The target is a Rap1a immunity protein domain-containing protein, or possibly one domain of it. The site is a largely hydrophobic helical surface flanked by loops, and the binder is a nanobody. All structures and binding effects described here come from computation, and none has been measured.

Target sequence: MKKLLAALLFAASAASAQVTGNTLLDNIESNEYMLKSHALGYITGIFQFTRGTAHCSPDGVTFGQARDVVHNYLKIEPKYRHLDGYVIVVVVFGATWPCKGQI

Starting nanobody: QVQLQESGGGLVQPGGSLRLSCAASGSFDIIPYMGWYRQAPGKQREQVATIIAEGYTIYADSVKGRFTISRDNAKNTVYLQMNSLKPEDTAVYYCNAFAIDSLNQFTDSWGQGTQVTVSS

This is the structural model for those sequences.
């Protein structure tokens, strides 16, 4: 019984693992280094992968800057925090560093 | 599909003011950000101002302190208040909106543009 209850609790925790804006904000602001590192990795992975397509940040923009613009948006715009974290990150990067110099 | 309709352009003397408006309509779930770009003859289109959220705005260095972007979310309308206009501000001004539909598809939409001319 105890092993089955522990397995069910663990499985329930894993089943809730969609990264939303709420999750991302909580992880950025967490006191736990592993959660902060996961948030930074999530954001910087998207930053690197979408450079030249979804955003055109200049050379020298740091991973810390990329995290900081996402963090600021999440803090001041709560109505979209329920969206997928990927959507939020792409939106913030595209608005901050647009690729829209061409027609 | 998102349709963008600009208005408020025109001819103005240096030091004058104009207010541009852009209303979004059509099929979308949310519009996370809207903004204004401009293109002068022979130049690349450049960002003028973008509003991502209330209190989260981005301005080109050349317009900071003179231009103010704002948004009415209930009307899905973005405004650009342009003060202390200079001949260098002469351009076609384009509205831009980034929309997401109910299937999480992204649409980057542009208006037809409105002419702003600053000349004495």
């Amino acid at each position: 019984m105890k092993k089955l209850l522990a397995a069910l609790l663990f499985a329930a925790s894993a089943a809730s693992a969609q990264v939303t804006g709420n999750t991302l904000l909580d992880n950025i602001e967490s006191n736990e280094y592993m959660l902060k590192s996961h948030a930074l990795g999530y954001i910087t992975g998207i930053f690197q992968f979408t450079r030249g397509t979804a955003h055109c940040s200049p050379d020298g923009v740091t991973f810390g800057q990329a995290r900081d613009v996402v963090h600021n948006y999440l803090k001041i715009e709560p109505k979209y925090r329920h969206l997928d974290g990927y959507v939020i990150v792409v939106v913030v990067f595209g608005a901050t560093w647009p690729c829209k110099g061409q027609i | 599909q998102v349709q963008l309709q600009e208005s408020g352009g025109g001819l103005v003397q240096p030091g004058g003011s104009l207010r541009l408006s852009c209303a979004a309509s059509g099929s979308f779930d949310i519009i996370p950000y809207m903004g204004w770009y401009r293109q002068a003859p022979g130049k690349q289109r450049e960002q003028v101002a973008t509003i991502i959220a209330e209190g989260y705005t981005i301005y080109a260095d050349s317009v900071k302190g003179r231009f103010t972007i704002s948004r009415d979310n209930a009307k899905n309308t973005v405004y650009l208040q342009m003060n202390s206009l200079k001949p260098e501000d002469t351009a076609v001004y384009y509205c831009n909106a980034f929309a997401i539909d109910s299937l999480n598809q992204f649409t980057d939409s542009w208006g037809q543009g409105t002419q702003v001319t600053v000349s004495s």

Numbering runs sequentially along each chain rather than following an antibody scheme. Initially, CDR1 lies against the target's Tyr80, Leu83 and Val91, CDR2 against its Tyr73 and Ile76, and CDR3 against its Tyr86 and Val87, while the framework meets its Pro98 and Lys100. Every substitution is in the nanobody, and each variant is compared with the template, the best design so far.

## Variant 1: positions 32, 52 and 58

Changing proline 32 to lysine, isoleucine 52 to lysine and isoleucine 58 to valine is predicted to impair binding severely. The original residues rest against the target's Val91, Tyr73, Ala95 and Thr96, and the variant finds no reliable pose. Burying charges on this mostly nonpolar surface is a plausible cost.

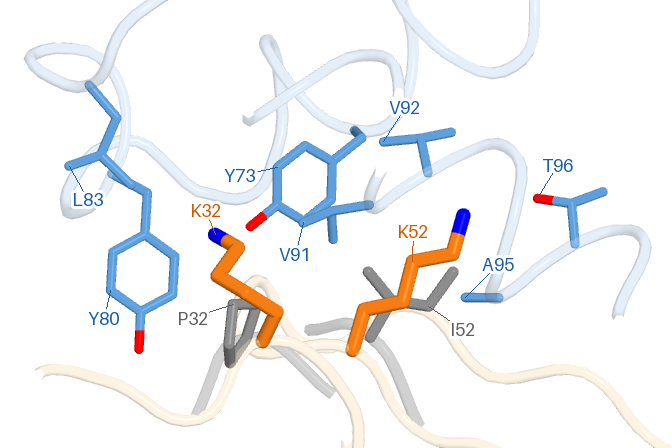
Proline 32 and isoleucine 52 to lysine, overlaid on the template's pose, with old side chains gray, new ones orange and target residues, including Tyr73 and Val91, blue. Here and below, any dashes link polar atoms that lie close in one sampled model; the text counts only contacts that most of the models share.

## Variant 2: positions 30 and 96

With isoleucine 30 to valine and asparagine 96 to lysine, affinity is expected to fall sharply. Ile30 covers the target's Tyr80 and Leu83, and Asn96 hydrogen-bonds to its Lys100. No dependable pose emerges, but facing one lysine with another may be repulsive.

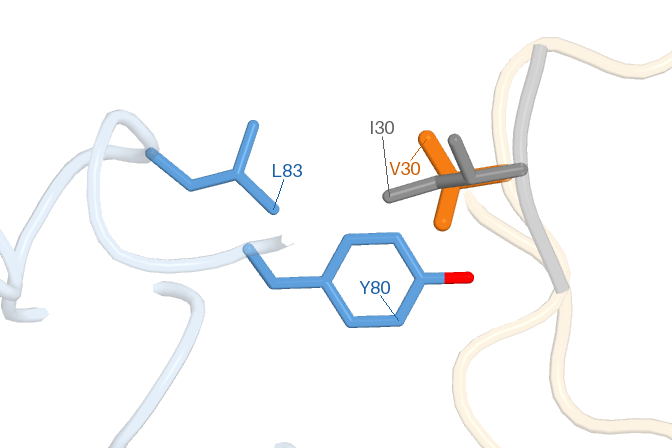
Isoleucine 30 to valine, overlaid on the template's pose, beside target Tyr80 and Leu83.

## Variant 3: positions 50 and 52

Threonine 50 to valine with isoleucine 52 to asparagine is predicted to impair binding greatly. Thr50 only grazes the target's Ala95, whereas Ile52 sits against both Ala95 and Tyr73. The variant cannot be placed with confidence; an amide may be too polar for that spot.

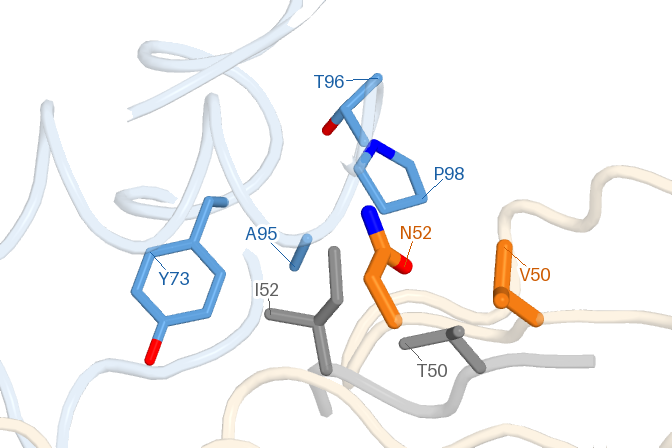
Isoleucine 52 to asparagine and threonine 50 to valine, near target Tyr73 and Ala95.

## Variant 4: positions 56 and 106

Substituting tyrosine 56 to phenylalanine and phenylalanine 106 to tyrosine is expected to reduce affinity. Without its hydroxyl, residue 56 stays on the target's Tyr73 and Ile76 but loses contact with Asn72 and a hydrogen bond to the Val69 backbone. Residue 106 leaves the target's Val87 and only brushes Tyr86. A new backbone hydrogen bond from the nanobody's Ile31 to target Tyr80 apparently does not compensate.

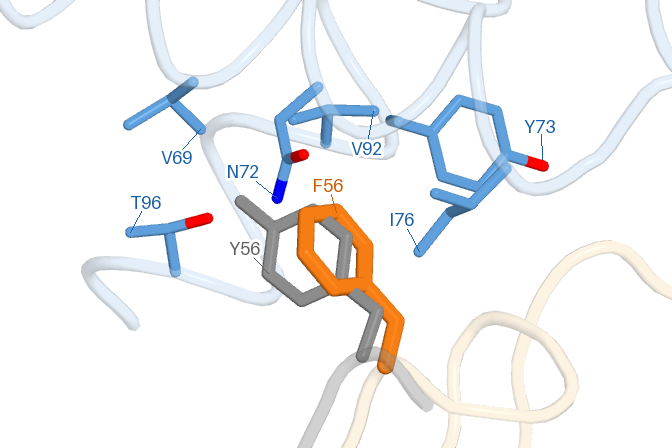
Tyrosine 56 to phenylalanine, with target Val69, Asn72, Tyr73 and Ile76.

## Variant 5: positions 31 and 56

Isoleucine 31 to methionine plus tyrosine 56 to arginine is predicted to impair binding heavily, leaving no trustworthy pose. Ile31 scarcely reaches the target's Tyr80, so the likelier cause is replacing the ring that lies on its Tyr73 and Ile76 with a flexible, charged chain.

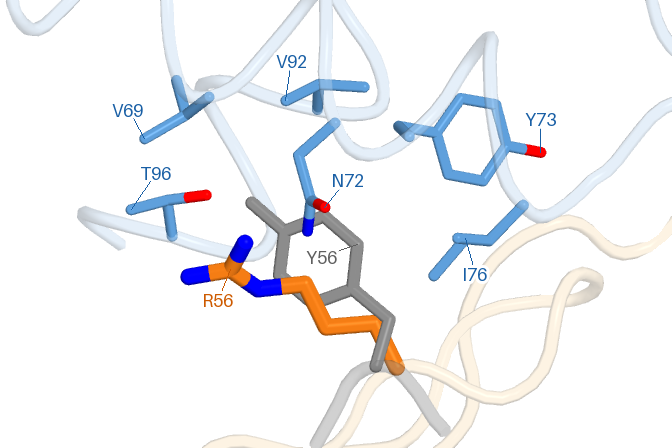
Tyrosine 56 to arginine, overlaid on the template's pose, near target Tyr73 and Ile76.

## Variant 6: positions 33, 53 and 98

Tyrosine 33 to arginine, alanine 53 to proline and phenylalanine 98 to tryptophan are together expected to reduce affinity drastically. In the template, Tyr33 and Phe98 share the target's Val91, and Ala53 meets its Ile76 and Glu77. Proline could distort CDR2 and tryptophan could crowd the helix, but without a credible pose the cause stays open.

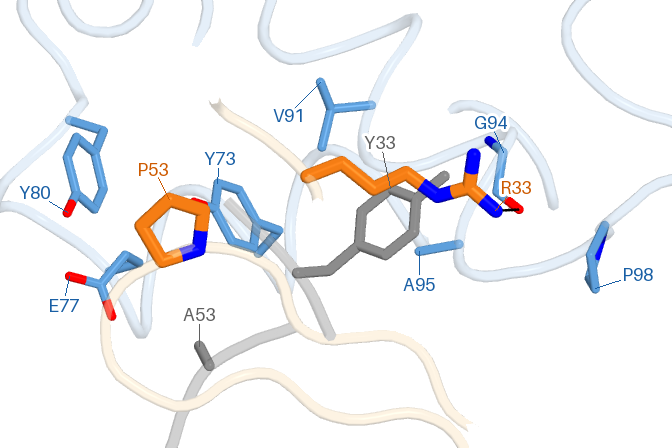
Tyrosine 33 to arginine and alanine 53 to proline, with target Glu77, Val91 and Ala95.

## Variant 7: positions 32 and 33

Proline 32 to leucine with tyrosine 33 to arginine is predicted to improve binding greatly. Where proline touched only the target's Val91, leucine also reaches Tyr80 and Leu83, filling out a hydrophobic patch. Arg33 gives up tyrosine's hydrogen bond to target Lys100, instead bonding to the Val91 backbone and lying along Gly94 and Ala95. Arginine here is therefore not harmful in every context. This variant becomes the template.

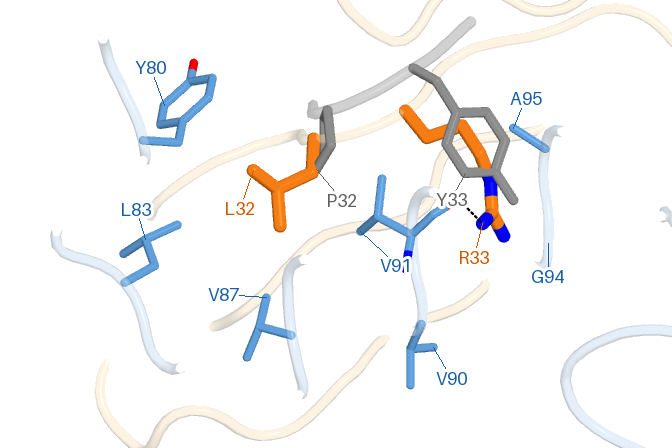
Proline 32 to leucine and tyrosine 33 to arginine, against target Tyr80, Leu83, Val91 and Gly94.

## Variant 8: positions 104 and 106

Affinity is expected to rise with asparagine 104 to lysine and phenylalanine 106 to tyrosine. A hydrogen bond to the target's Asp84 becomes a salt bridge, while residue 106 loses its steady hold on target Tyr86 and Val87. The charge pair probably outweighs that loss, and both substitutions carry forward.

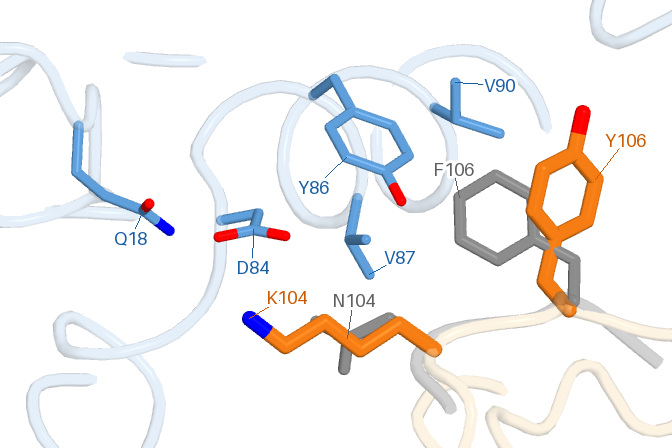
Asparagine 104 to lysine and phenylalanine 106 to tyrosine, near target Asp84, Tyr86 and Val87.

## Variant 9: positions 55, 56 and 106

Glycine 55 to arginine, tyrosine 56 to phenylalanine and tyrosine 106 to leucine are predicted to improve binding. Glycine hardly touched the target's Ile76; arginine lies along its Glu77 and Pro78, with a backbone hydrogen bond to Glu77. Leu106 restores nonpolar contact with target Val87. Phe56 keeps target Tyr73 and Ile76 but drops Asn72, so the gain may come from its companions. All three enter the template.

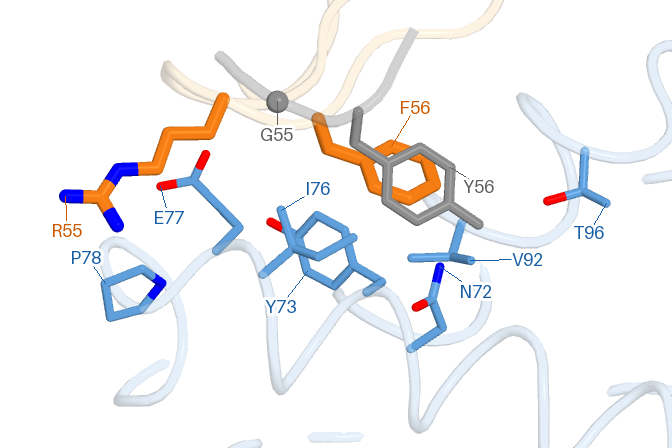
Glycine 55 to arginine and tyrosine 56 to phenylalanine, with target Tyr73, Ile76, Glu77 and Pro78.

## Variant 10: positions 52 and 58

Isoleucine 52 to alanine with isoleucine 58 to valine is expected to enhance affinity. Residue 52 keeps the target's Tyr73 but gives up Tyr80, Val91 and Val92, while residue 58 remains on Ala95. The smaller side chains may let CDR2 settle closer: its Thr50 now meets target Ala95, its Ala53 meets Tyr73, and its Arg55 bonds to the Ile76 backbone. The template takes both changes.

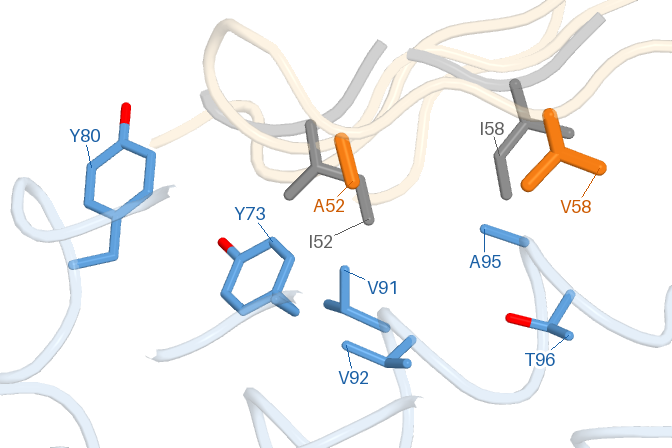
Isoleucine 52 to alanine and isoleucine 58 to valine, facing target Tyr73, Val91 and Ala95.

## Variant 11: positions 53 and 58

Alanine 53 to lysine and valine 58 to isoleucine are predicted to impair binding severely. Ala53 nestles among the target's Tyr73, Glu77 and Tyr80, where lysine probably cannot fit. The nanobody adopts a different pose, so neither Lys53's salt bridge to target Asp84 nor Ile58's broader packing adds to the existing interface.

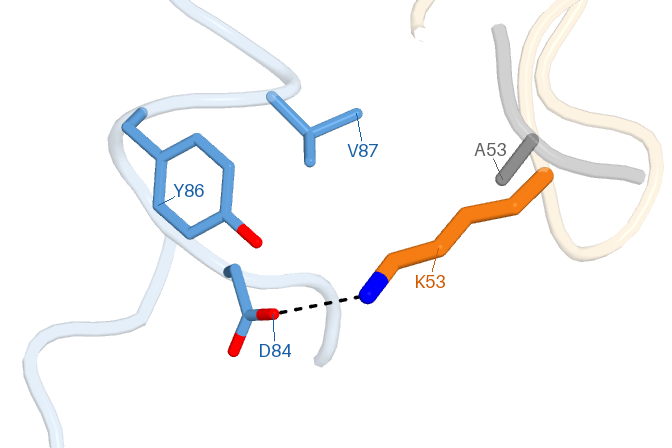
Alanine 53 to lysine, with the old binder overlaid on the new pose, near target Asp84, Tyr86 and Val87.

## Variant 12: positions 98 and 106

Phenylalanine 98 to glutamine with leucine 106 to valine is expected to reduce affinity. Valine still reaches the target's Val87, but glutamine only skims Val91, where the ring covered both Val90 and Val91. The nanobody's Arg33 also loses its hydrogen bond, suggesting that Phe98 helps hold it in place.

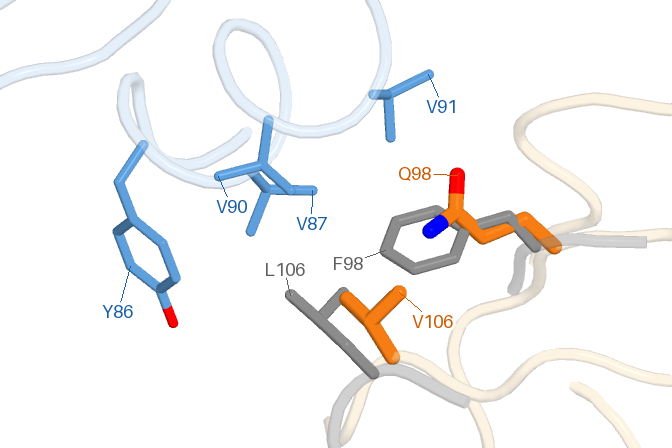
Phenylalanine 98 to glutamine and leucine 106 to valine, over target Val87, Val90 and Val91.

## Variant 13: positions 31 and 33

A large drop in affinity is expected from isoleucine 31 to leucine and arginine 33 to tryptophan. Residue 31 remains marginal. Tryptophan covers the target's Val91, Gly94 and Ala95 as arginine did, but lacks the hydrogen bond to the Val91 backbone, and the nanobody's Leu32 leaves target Tyr80. Packing alone seems insufficient here.

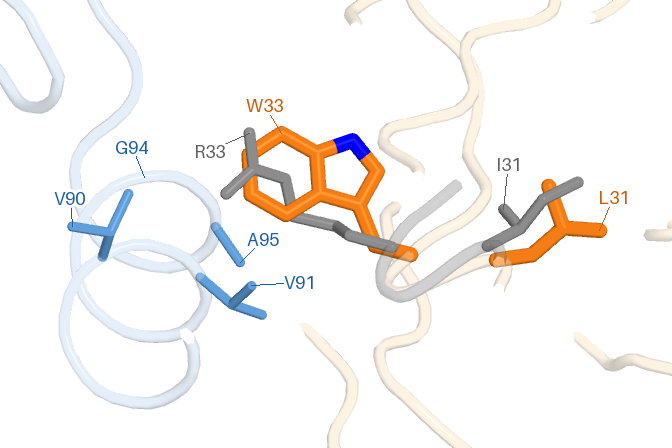
Arginine 33 to tryptophan and isoleucine 31 to leucine, with target Val91, Gly94 and Ala95.

## Variant 14: positions 32, 33 and 54

Leucine 32 to phenylalanine, arginine 33 to glutamine and glutamate 54 to isoleucine are predicted to impair binding greatly. No convincing pose remains. Besides altering the CDR1 pair on the target's Val91, the variant removes Glu54's salt bridge to target Lys79; any relief of repulsion from Glu77 is apparently not enough.

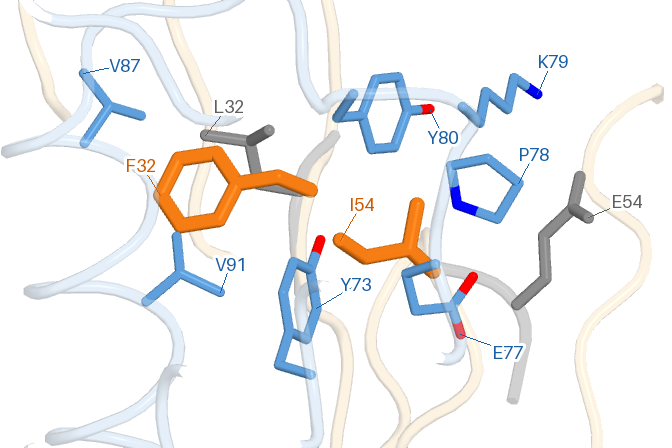
Leucine 32 to phenylalanine and glutamate 54 to isoleucine, overlaid on the template's pose, near target Glu77, Lys79, Tyr80 and Val91.

## Variant 15: positions 56 and 98

Phenylalanine 56 to methionine with phenylalanine 98 to isoleucine is expected to reduce affinity sharply. The pose shifts: residue 56 leaves the target's Ile76 for Tyr80, Ile88 and Val91, keeping Tyr73, and residue 98 moves from target Val90 and Val91 to Thr53 and Ala54. Both replacements are hydrophobic, so ring shape probably matters.

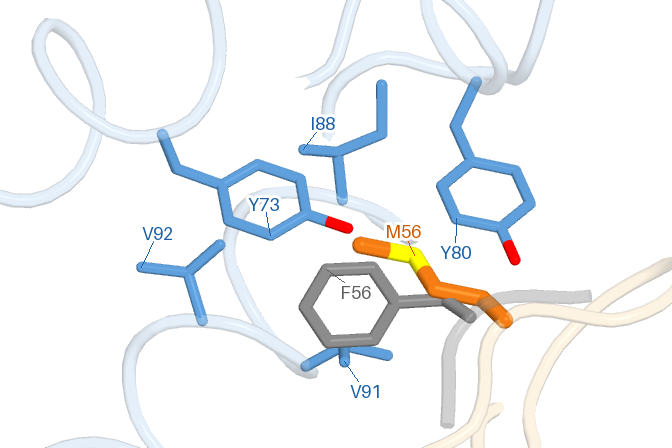
Phenylalanine 56 to methionine, with the old binder overlaid on the new pose, among target Tyr73, Tyr80, Ile88 and Val91.

## Variant 16: positions 33 and 56

Arginine 33 to threonine and phenylalanine 56 to isoleucine are predicted to impair binding severely, and the pose becomes uncertain. Threonine is probably too short to bond to the target's Val91 backbone, and branched isoleucine may fit poorly where a flat ring met its Tyr73 and Ile76.

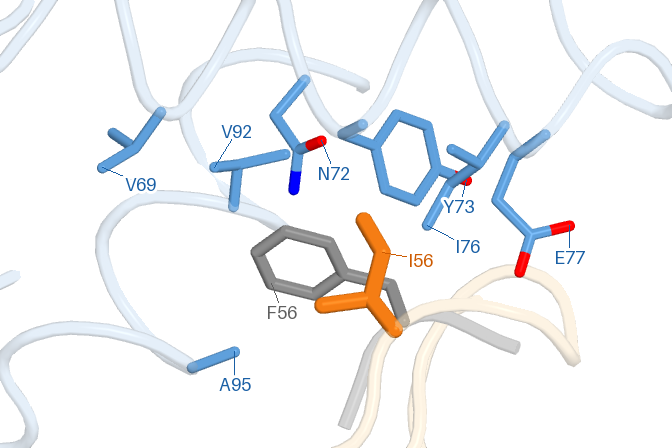
Phenylalanine 56 to isoleucine, overlaid on the template's pose, beside target Tyr73 and Ile76.

## The final design

Variant 10 is the best overall, with a confidently modelled interface and predicted binding far stronger than the start. It carries Leu32, Arg33, Ala52, Arg55, Phe56, Val58, Lys104 and Leu106, although the Lys104 salt bridge is not among its final contacts.

Final nanobody: QVQLQESGGGLVQPGGSLRLSCAASGSFDIILRMGWYRQAPGKQREQVATIAAERFTVYADSVKGRFTISRDNAKNTVYLQMNSLKPEDTAVYYCNAFAIDSLKQLTDSWGQGTQVTVSS

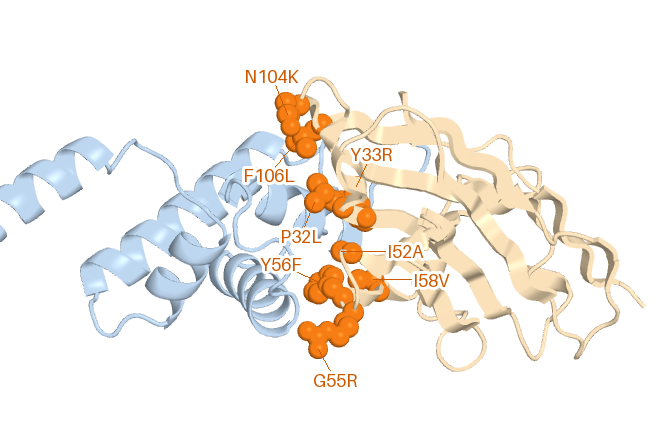
The final complex, with the target pale blue, the nanobody pale orange and side chains that differ from the start as orange spheres.

## What this target wants

The predictions favor nonpolar cover for the target's Tyr80, Leu83, Val87, Val90 and Val91, supplied by the nanobody's Ile30, Leu32, Phe98 and Leu106. Alongside Leu32, they favor arginine at 33, long enough to lie on the helix and bond to its backbone. In CDR2 they favor small residues at 52 and 53, an aromatic ring at 56 against target Tyr73 and Ile76, and Glu54 and Arg55 along the target's Glu77 to Lys79 loop. Framework contacts with target Pro98, Lys100 and Ile103 complete the interface.

They disfavor lysine at nanobody positions 32, 52, 53 and 96, asparagine at 52, replacing Arg33, and losing the ring at 56 or 98. Because every variant combines substitutions, these preferences for individual positions remain inferences.